Substitutions in an antibody Fv directed at a YlxR family protein

The target was a YlxR family protein from Eubacteriales: MIYLEMTKNKTFERKCVACRSFHNKYEMLRLAKTEEGVFIDKDQKIQGRGSYVCNNEECINHAIEKNLFKKSLKCNIDNETLEELRNVKKE

The starting design was an antibody Fv: VH: QVQLQQSGPRLVRPSQTLSLTCAISGDSISKFATYLSWIRQSPSRGLEWLGRTSYISSWRNDYAVSVKSRITVNPDTSRNQFTLQLNSVTPEDTALYYCAREDYADEPTHIWGQGTLVTVSS VL: QSALTQPASVSGSPGQSITISCTGTSSDGGVSNDFSWYQQHPDKAPKVLLYENDERLSGVSSRFSGSKSGNTASLTISGLQAEDQADYHCSSEGRSNTIVFGGGTKLTVL

Backbone model:
């Protein structure tokens, strides 16, 4: 017998670096680490290590102010990228 | 400094509701990324996380599967406290009950209350 | 059938290093889970040492360190001291936003 629910329910959940709760990743913003640096991954298709934040002002501002992406991705993030993140429109 | 003070009855009869209160001094409970939990401890089962209420931009609750049908955790911002209600108790709910606060808004802190021993018996 | 398995007891001599393991199943303690560690002396509430696998809380000695590999988290205590004699618990938070504890480990300092 195949338990399809067991294979489907967990693939979309990611932990927010700011509020530290699991949410559907498509309700979140992803930063991806590449050889060229860290980028906002709007389509969530960039290969490599990523970090997620809830797409709301409180979580985004907390992650930037406490430098949580640097810790999660283990690299520095350009200020220009962080400011771009603050200005991403929510759906 | 933040302190947690527990209060509530030490004896509850089977089938009744166990109600405990955890009062917090030194900081607000409605602070971003704050988690307010109830944990119990017994010789037979060790530590058991029961559930929490948490404040991000609004209040959210998460409960252990084992008690989900019987548990409620409520914040009371006007008194800066939060409560545990556990319905339909049995002697198996006899334990030392702790409240705890996790705060991630600034430097992370994890603080536990002193514990309240609750006995469920006739 | 605890979701997290810890050894019942461990021992060490002053100055030595010891490691306490905490192993979950793939359903409860998978690679995405966050482990925490707690120290509990007799008749006291547990004190949190580490969260998120290896993050030490302010005021916790650097002699306490943590790691995770697969479904197993480890607490290492270096430079063992008499006051380290206590019960040690682990917990895991998974994708369900719920927490489970291990059975606890009694550390004896010889």
């Amino acid at each position: 017998m195949i338990y399809l629910e067991m294979t489907k329910n967990k693939t979309f959940e990611r932990k927010c670096v700011a509020c530290r709760s699991f949410h559907n990743k498509y309700e979140m913003l992803r930063l991806a680490k590449t050889e060229e640096g860290v980028f906002i991954d709007k389509d969530q298709k960039i290969q490599g290590r990523g970090s997620y934040v809830c797409n709301n002002e409180e979580c985004i501002n907390h992650a930037i102010e406490k430098n949580l992406f640097k810790k999660s991705l283990k690299c520095n993030i350009d200020n220009e990228t962080l400011e771009e993140l603050r200005n991403v429109k929510k759906e | 400094q933040v302190q947690l003070q527990q209060s509530g009855p030490r004896l509850v009869r089977p089938s009744q509701t166990l109600s405990l209160t955890c009062a917090i001094s030194g900081d607000s409970i409605s602070k971003f990324a704050t988690y307010l939990s109830w944990i119990r401890q017994s010789p037979s089962r060790g530590l058991e996380w029961l559930g929490r209420t948490s404040y991000i931009s609004s209040w959210r609750n998460d409960y252990a599967v084992s008690v989900k049908s019987r548990i409620t955790v409520n914040p009371d911002t006007s008194r800066n406290q939060f409560t545990l209600q556990l319905n339909s108790v049995t002697p198996e709910d006899t334990a030392l009950y702790y409240c705890a606060r996790e705060d991630y808004a600034d430097e992370p802190t994890h603080i536990w209350g002193q514990g309240t021993l609750v006995t469920v018996s006739s | 059938q605890s979701a997290l398995t810890q050894p019942a007891s461990v021992s060490g001599s002053p100055g030595q290093s010891i490691t306490i393991s905490c192993t979950g199943t793939s359903s409860d303690g998978g690679v995405s889970n966050d482990f925490s560690w707690y120290q509990q002396h007799p008749d006291k509430a547990p004190k949190v040492l580490l969260y998120e696998n290896d993050e030490r809380l302010s005021g916790v000695s650097s002699r306490f360190s943590g790691s995770k590999s697969g479904n197993t988290a480890s607490l290492t205590i270096s430079g063992l001291q008499a006051e380290d004699q206590a019960d040690y618990h682990c917990s895991s938070e998974g994708r369900s936003n719920t927490i489970v504890f291990g059975g606890g480990t009694k550390l004896t300092v010889l």

All structures and effects on binding came from computation, not experiment. Numbering is sequential along each chain. Antibody residues are marked heavy or light, and unmarked residues are the target's.

In the starting model, heavy Phe32 lay against the helical residues Glu58, Cys59 and His62. Heavy Tyr35 hydrogen-bonded to Ser21 and the Cys19 backbone, heavy Ile56 rested on Cys19, and heavy Tyr104 lay along Arg20. Acidic side chains from both chains paired with Lys15, Arg20, Lys66 and Lys71, while light Arg95 and light Asn97 met Phe22.

1. The first trial changed heavy Phe32 to Asn in CDR-H1, removing the ring that covered Glu58, Cys59 and His62. The predicted effect was negative. The variant could not be placed reliably, but a small polar amide was probably a poor replacement for a broad nonpolar surface.

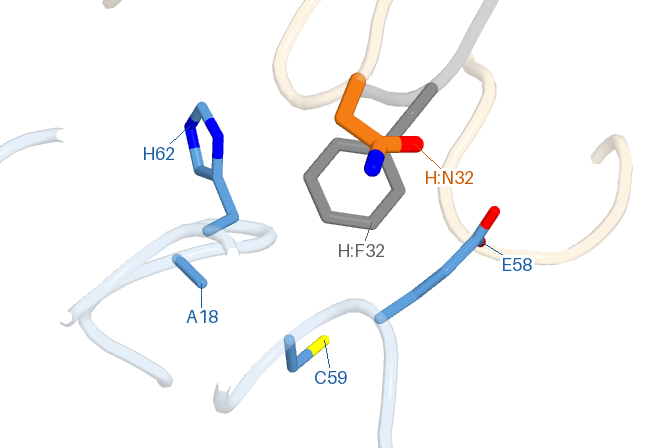
Heavy Phe32 to Asn is shown with the old side chain gray, the new one orange, and target residues Ala18, Glu58, Cys59 and His62 blue. In every panel, a dashed line is a polar contact in that particular model; the description keeps to bonds found in a majority of the models.

2. Heavy Phe32 to Arg was combined with heavy Ser57 to Met and light Glu52 to Thr. The ring lay on the helix, the serine grazed Glu58, and the glutamate formed salt bridges with Arg20 and Lys71. The modelled interface deteriorated sharply. Its geometry was uncertain, so lost ring packing and lost charge pairing were only plausible causes.

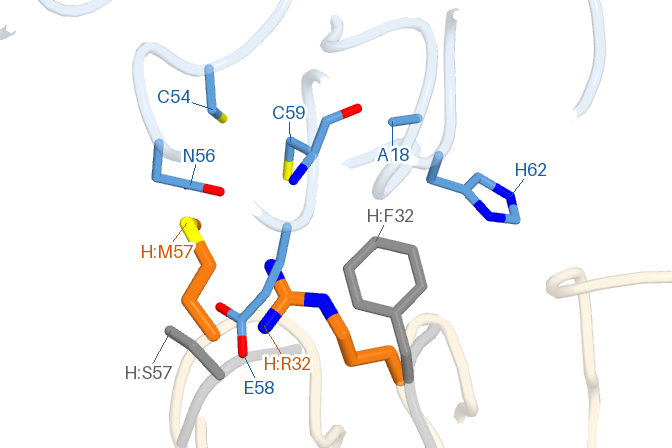
Heavy Phe32 to Arg and heavy Ser57 to Met are overlaid on the earlier pose near Glu58, Cys59 and His62.

3. Heavy Phe32 to Asn returned, alongside heavy Asp106 to Gln and light Glu93 to Tyr. The aspartate had paired with Lys66, and the glutamate had brushed Arg20 and Phe22. The predicted effect was negative, and no dependable structure emerged. Losing the ring, unfavorable by itself in trial 1, may have been enough.

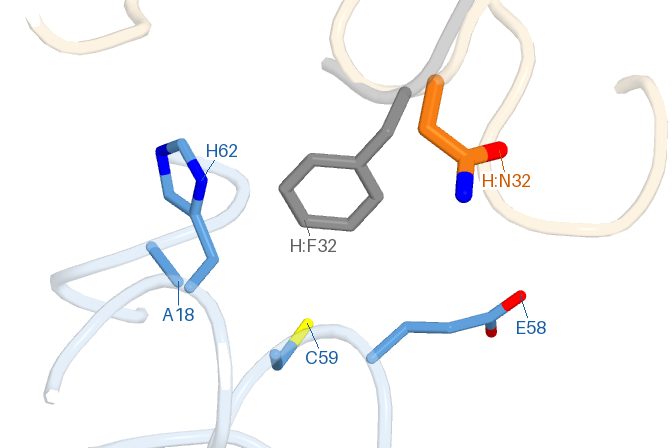
Heavy Phe32 to Asn is overlaid on the earlier pose beside Ala18, Glu58, Cys59 and His62.

4. This trial made heavy Tyr35 to Phe, heavy Ser57 to Asn, light Asp34 to Ser and light Ser96 to Arg. The tyrosine had hydrogen-bonded to Cys19 and Ser21 and the aspartate had paired with Lys15, while the serines made little or no contact. The predicted effect was neutral, and the starting design stayed. The new phenylalanine leaned on Arg20 and light Glu93 took up Lys15, perhaps offsetting the lost bonds.

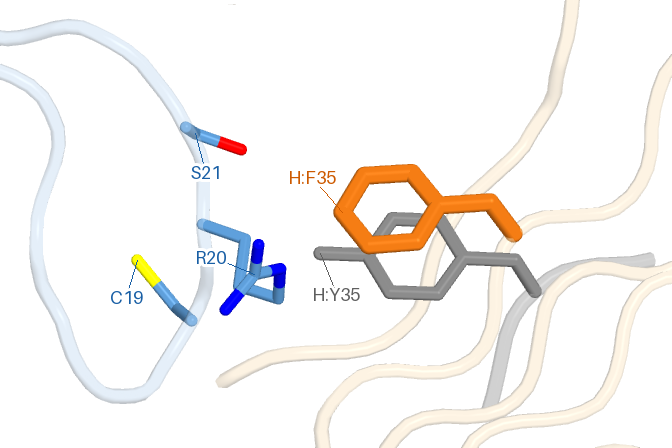
Heavy Tyr35 to Phe appears with Cys19, Arg20 and Ser21.

5. Light Gly94 to Thr added a side chain in CDR-L3, at the edge of Phe22. The modelled interface improved, making this the best design so far. The threonine itself only skimmed Phe22, but light Ser32 now settled against that ring, suggesting an indirect effect on loop shape.

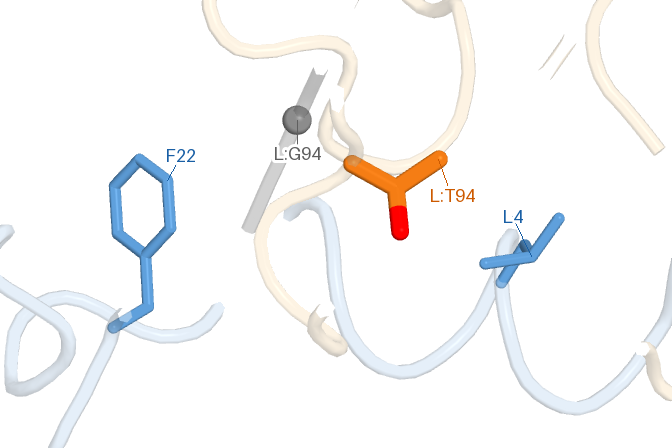
Light Gly94 to Thr appears with Leu4 and Phe22.

6. Heavy Ala105 to Asp and heavy Glu107 to Gly, in CDR-H3, accompanied light Asp34 to Trp. The alanine had lightly touched His62 and Lys66, the glutamate had no regular partner, and the aspartate had bridged Lys15 and Arg20. The predicted effect was positive, and all were carried forward. Heavy Asp105 hydrogen-bonded to His62, light Trp34 covered Lys15 and Phe22, and light Glu52 gained a salt bridge to Lys15. Either new polar contacts or added packing could have helped.

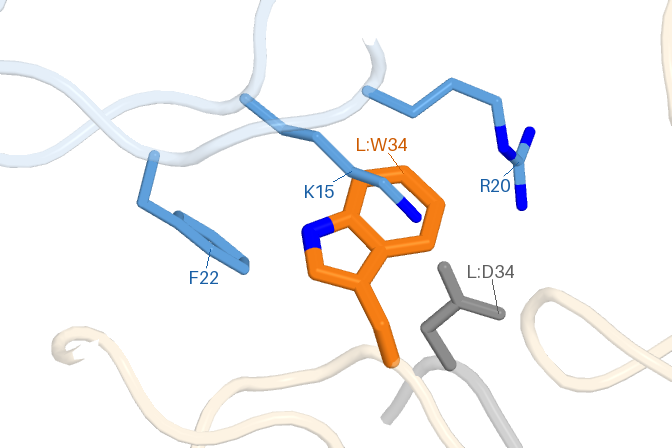
Light Asp34 to Trp is drawn among Lys15, Arg20 and Phe22.

7. Next came heavy Ile56 to Phe, heavy Tyr104 to Glu and light Glu52 to Asp. The isoleucine had rested on Cys19, the tyrosine had lain on Arg20, and the glutamate had paired with Lys15 and Arg20. The predicted effect was strongly negative. Heavy Glu104 formed a salt bridge with Arg20, but the shorter light Asp52 lacked Lys15, heavy Phe32 left Ala18 and Cys59, and heavy Asp105 lost its bond to His62. New charge pairing apparently could not repay the wider disruption.

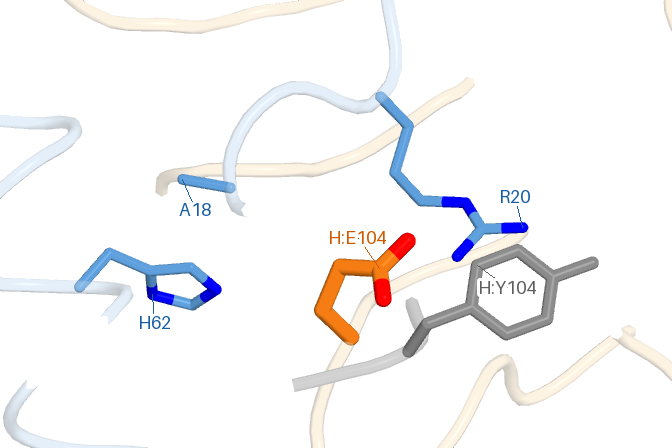
Heavy Tyr104 to Glu is shown near Ala18, Arg20 and His62, with the old binder superimposed on the new pose.

8. Heavy Ser54 to Tyr enlarged a CDR-H2 residue that had no lasting contact with the target. The modelled interface improved, and the substitution was kept. The tyrosine hydrogen-bonded to Ser21, although light Glu52 lost its bridge to Lys15. The longer side chain probably carried a hydroxyl across a gap that serine could not span.

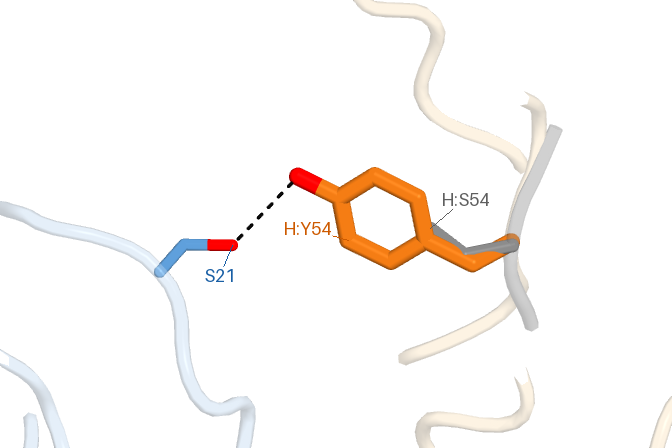
Heavy Ser54 to Tyr appears beside Ser21.

9. Heavy Tyr104 to Lys, heavy Asp106 to Lys and light Thr98 to Glu were tried together. The tyrosine had lain on Arg20 and the aspartate had paired with Lys66, whereas the threonine had no steady partner. The modelled interface deteriorated greatly. Heavy Lys104 still met Arg20, but the Lys66 bridge disappeared, heavy Tyr35 released Arg20, and heavy Tyr54 lost its bond to Ser21. Added positive charge may have unsettled the fit against this basic surface.

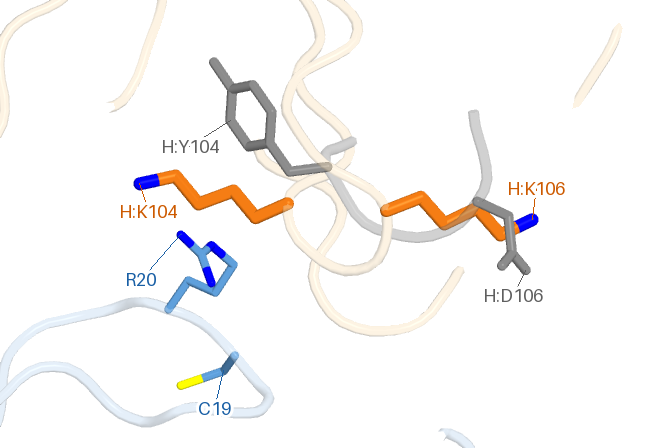
Heavy Tyr104 to Lys and heavy Asp106 to Lys are shown with Cys19 and Arg20, the old binder superimposed on the new pose.

10. Heavy Tyr35 to Gln joined heavy Asp106 to Lys and light Glu55 to Lys. The tyrosine had hydrogen-bonded along the backbone from Cys19 to Ser21, the aspartate had bridged to Lys66, and the glutamate had grazed Lys71. A large negative effect was predicted. The glutamine scarcely reached Cys19, and neither lysine found a partner. Loss of the tyrosine's network was a likely cause, though inseparable from the charge reversals.

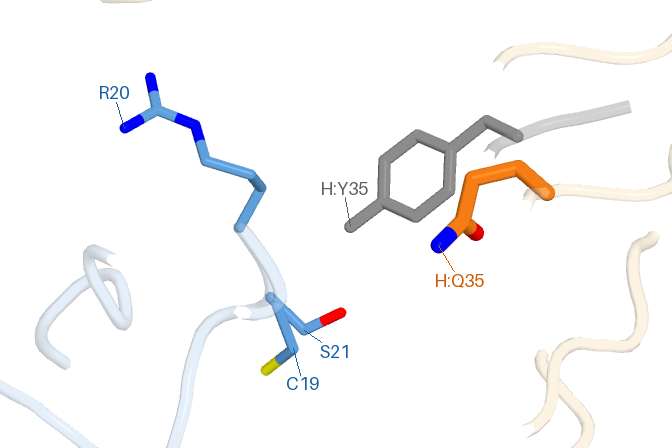
Heavy Tyr35 to Gln is drawn with Cys19, Arg20 and Ser21.

11. This trial combined heavy Phe32 to His, heavy Ile56 to Leu, light Gly29 to Phe and light Arg95 to Tyr. The heavy residues had covered Ala18, Cys19 and the helix. The glycine had skimmed Lys10, and the arginine had touched Lys10 and Phe22 while bonding to the Glu13 backbone. The modelled interface deteriorated markedly. The histidine kept Glu58 and His62 but lost Ala18 and Cys59, the leucine stayed on Cys19, and the tyrosine packed without the backbone bond. Either loss could have mattered.

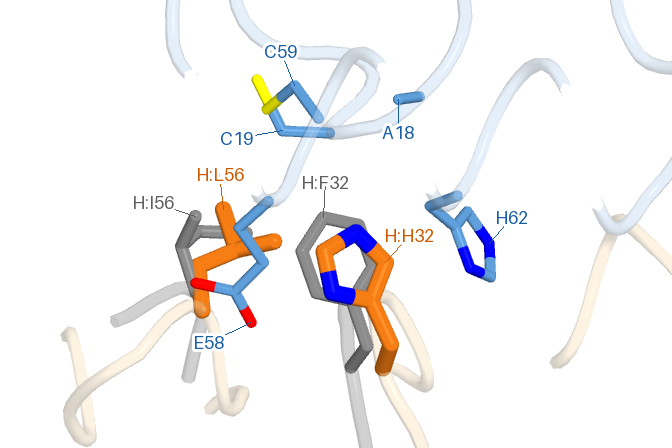
Heavy Phe32 to His and heavy Ile56 to Leu appear with Ala18, Cys19, Glu58, Cys59 and His62.

12. Heavy Arg60 to Lys and light Gly29 to Ala, both at marginal contacts, came with heavy Tyr104 to Pro and light Glu93 to Lys. The tyrosine had rested on Arg20, and the glutamate had paired with Lys15. The predicted effect was strongly negative. The proline still touched Arg20, and light Lys93 reached Phe22 and the Arg20 backbone. However, light Glu93's salt bridge was gone, as were those of light Glu52 to Arg20 and heavy Asp106 to Lys66, which together with the missing ring probably outweighed the gains.

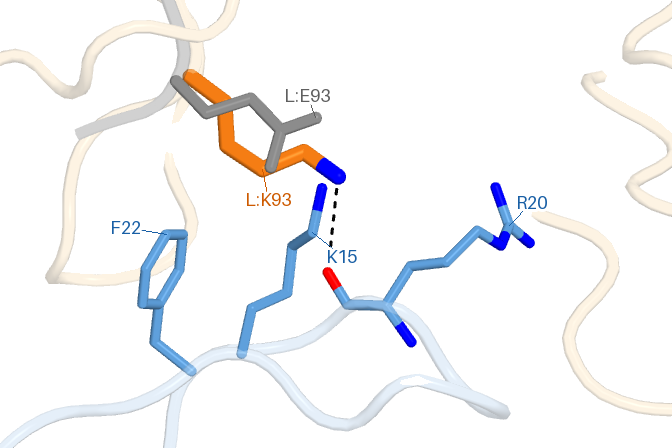
Light Glu93 to Lys is drawn among Lys15, Arg20 and Phe22.

13. Heavy Tyr104 to Lys was made alone, replacing the ring beside Arg20. The modelled interface deteriorated. The lysine still lay against Arg20, so the contacts alone did not explain the result. An aromatic face may suit the arginine's guanidinium group, an inference consistent with the glutamate and proline variants too.

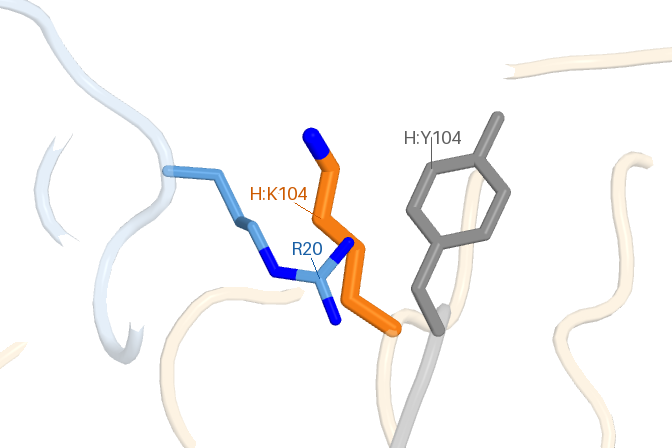
Heavy Tyr104 to Lys appears beside Arg20.

14. Heavy Ile56 to Val, heavy Asp106 to Lys and heavy Pro108 to Gly were combined with the reversion of light Trp34 to Asp. The isoleucine had touched Cys19, the aspartate Lys66, and the tryptophan Lys15 and Phe22; the proline had no stable contact. The predicted effect was positive, and this became the best design so far. The valine brushed Cys19, Glu58 and Cys59, while the new lysine and glycine had no partners. Light Asp34 paired with Lys15 again, and light Glu55 with Lys71. These bridges or a more flexible CDR-H3 may have supplied the gain.

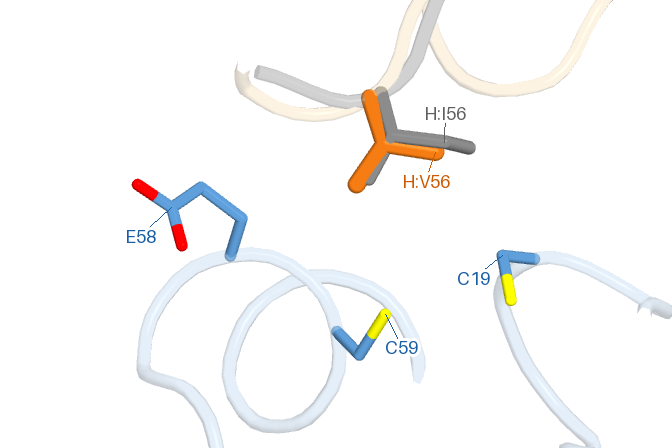
Heavy Ile56 to Val is shown with Cys19, Glu58 and Cys59.

15. Light Ser32 to Ile, light Arg95 to Leu and light Asn97 to Val altered the residues around Phe22. The serine had grazed it, while the arginine and asparagine had packed against it and bonded to the backbones of Glu13 and Phe22, respectively. The modelled interface deteriorated severely. The leucine retained packing, but the isoleucine and valine made no lasting contact. Nonpolar side chains could not supply the backbone hydrogen bonds, which probably contributed.

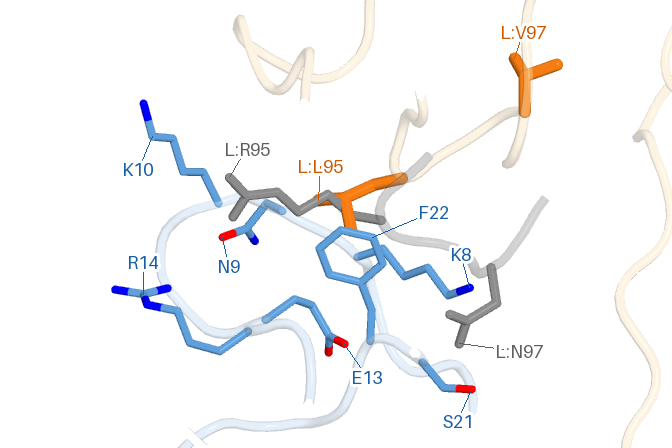
Light Arg95 to Leu and light Asn97 to Val appear near Lys10, Glu13, Ser21 and Phe22.

16. Light Asp34 to Gln removed a CDR-L1 charge that had paired with Lys15. The modelled interface was essentially unchanged in quality, and the aspartate was retained. The glutamine only brushed Lys15, while heavy Tyr35 regained a hydrogen bond to Ser21. Light Glu93 may have been partner enough for Lys15.

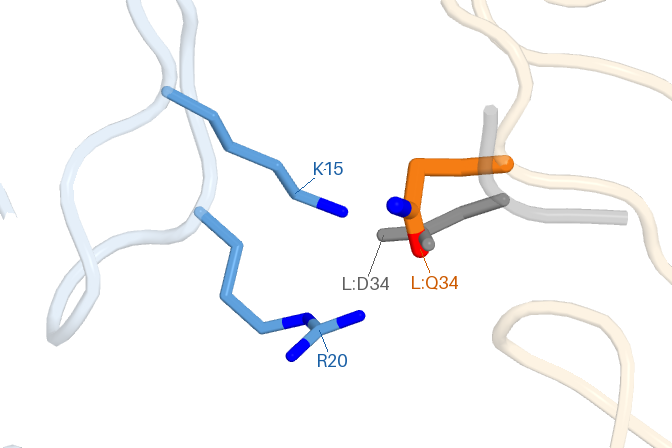
Light Asp34 to Gln is drawn with Lys15 and Arg20.

17. Light Asp34 to Tyr, light Glu55 to Tyr and light Asn97 to Gln were made together. The acids had paired with Lys15 and Lys71, and the asparagine had held Ser21 and Phe22. The predicted effect was large and negative. The glutamine preserved the asparagine's contacts, and the tyrosines lay against the lysines. Giving up both salt bridges at once was a plausible cause, although a cost from the longer amide could not be excluded.

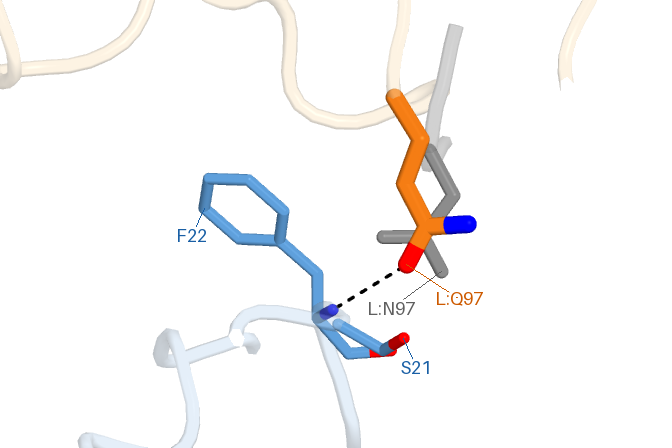
Light Asn97 to Gln appears with Ser21 and Phe22.

The overall best design came from trial 14: VH: QVQLQQSGPRLVRPSQTLSLTCAISGDSISKFATYLSWIRQSPSRGLEWLGRTYYVSSWRNDYAVSVKSRITVNPDTSRNQFTLQLNSVTPEDTALYYCAREDYDKGGTHIWGQGTLVTVSS VL: QSALTQPASVSGSPGQSITISCTGTSSDGGVSNDFSWYQQHPDKAPKVLLYENDERLSGVSSRFSGSKSGNTASLTISGLQAEDQADYHCSSETRSNTIVFGGGTKLTVL

It carried heavy Ser54 to Tyr, heavy Ile56 to Val, heavy Ala105 to Asp, heavy Asp106 to Lys, heavy Glu107 to Gly, heavy Pro108 to Gly and light Gly94 to Thr. Its interface was modelled with confidence and was predicted to be far better than the starting one.

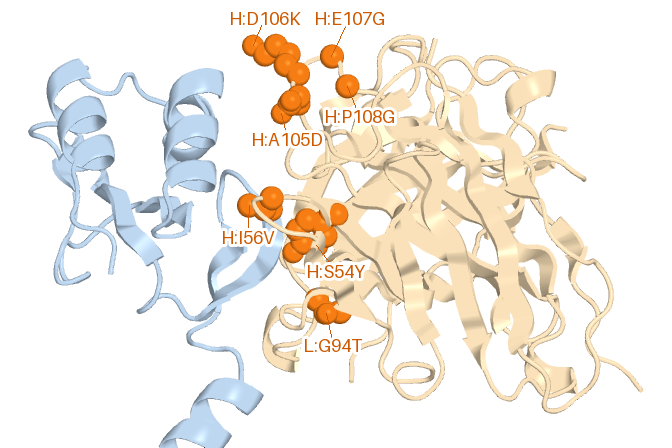
The whole final complex shows the target in pale blue, the binder in pale orange, and side chains differing from the start as orange spheres.

Against this target, the predictions favored an aromatic core: heavy Phe32 on Ala18 and the helix, heavy Tyr104 along Arg20, and heavy Tyr54 reaching Ser21. Single substitutions supported each, as well as threonine at light 94. Combined substitutions suggested that heavy 35 also needed a ring, though perhaps not its hydroxyl, and that light 95 and 97 needed polar side chains able to bond to the target's backbone.

Around that core, the models favored acids facing basic residues: light Glu52 and light Glu55 toward Arg20 and Lys71, light Glu93 toward Lys15, and heavy Asp105 toward Lys66 and neighboring His62. Light 34 was more tolerant, and heavy 106 could give up its salt bridge in one favorable combination. The predictions argued against trading the core rings for polar or charged side chains, making the CDR-L3 contacts purely nonpolar, or removing several acidic partners at once.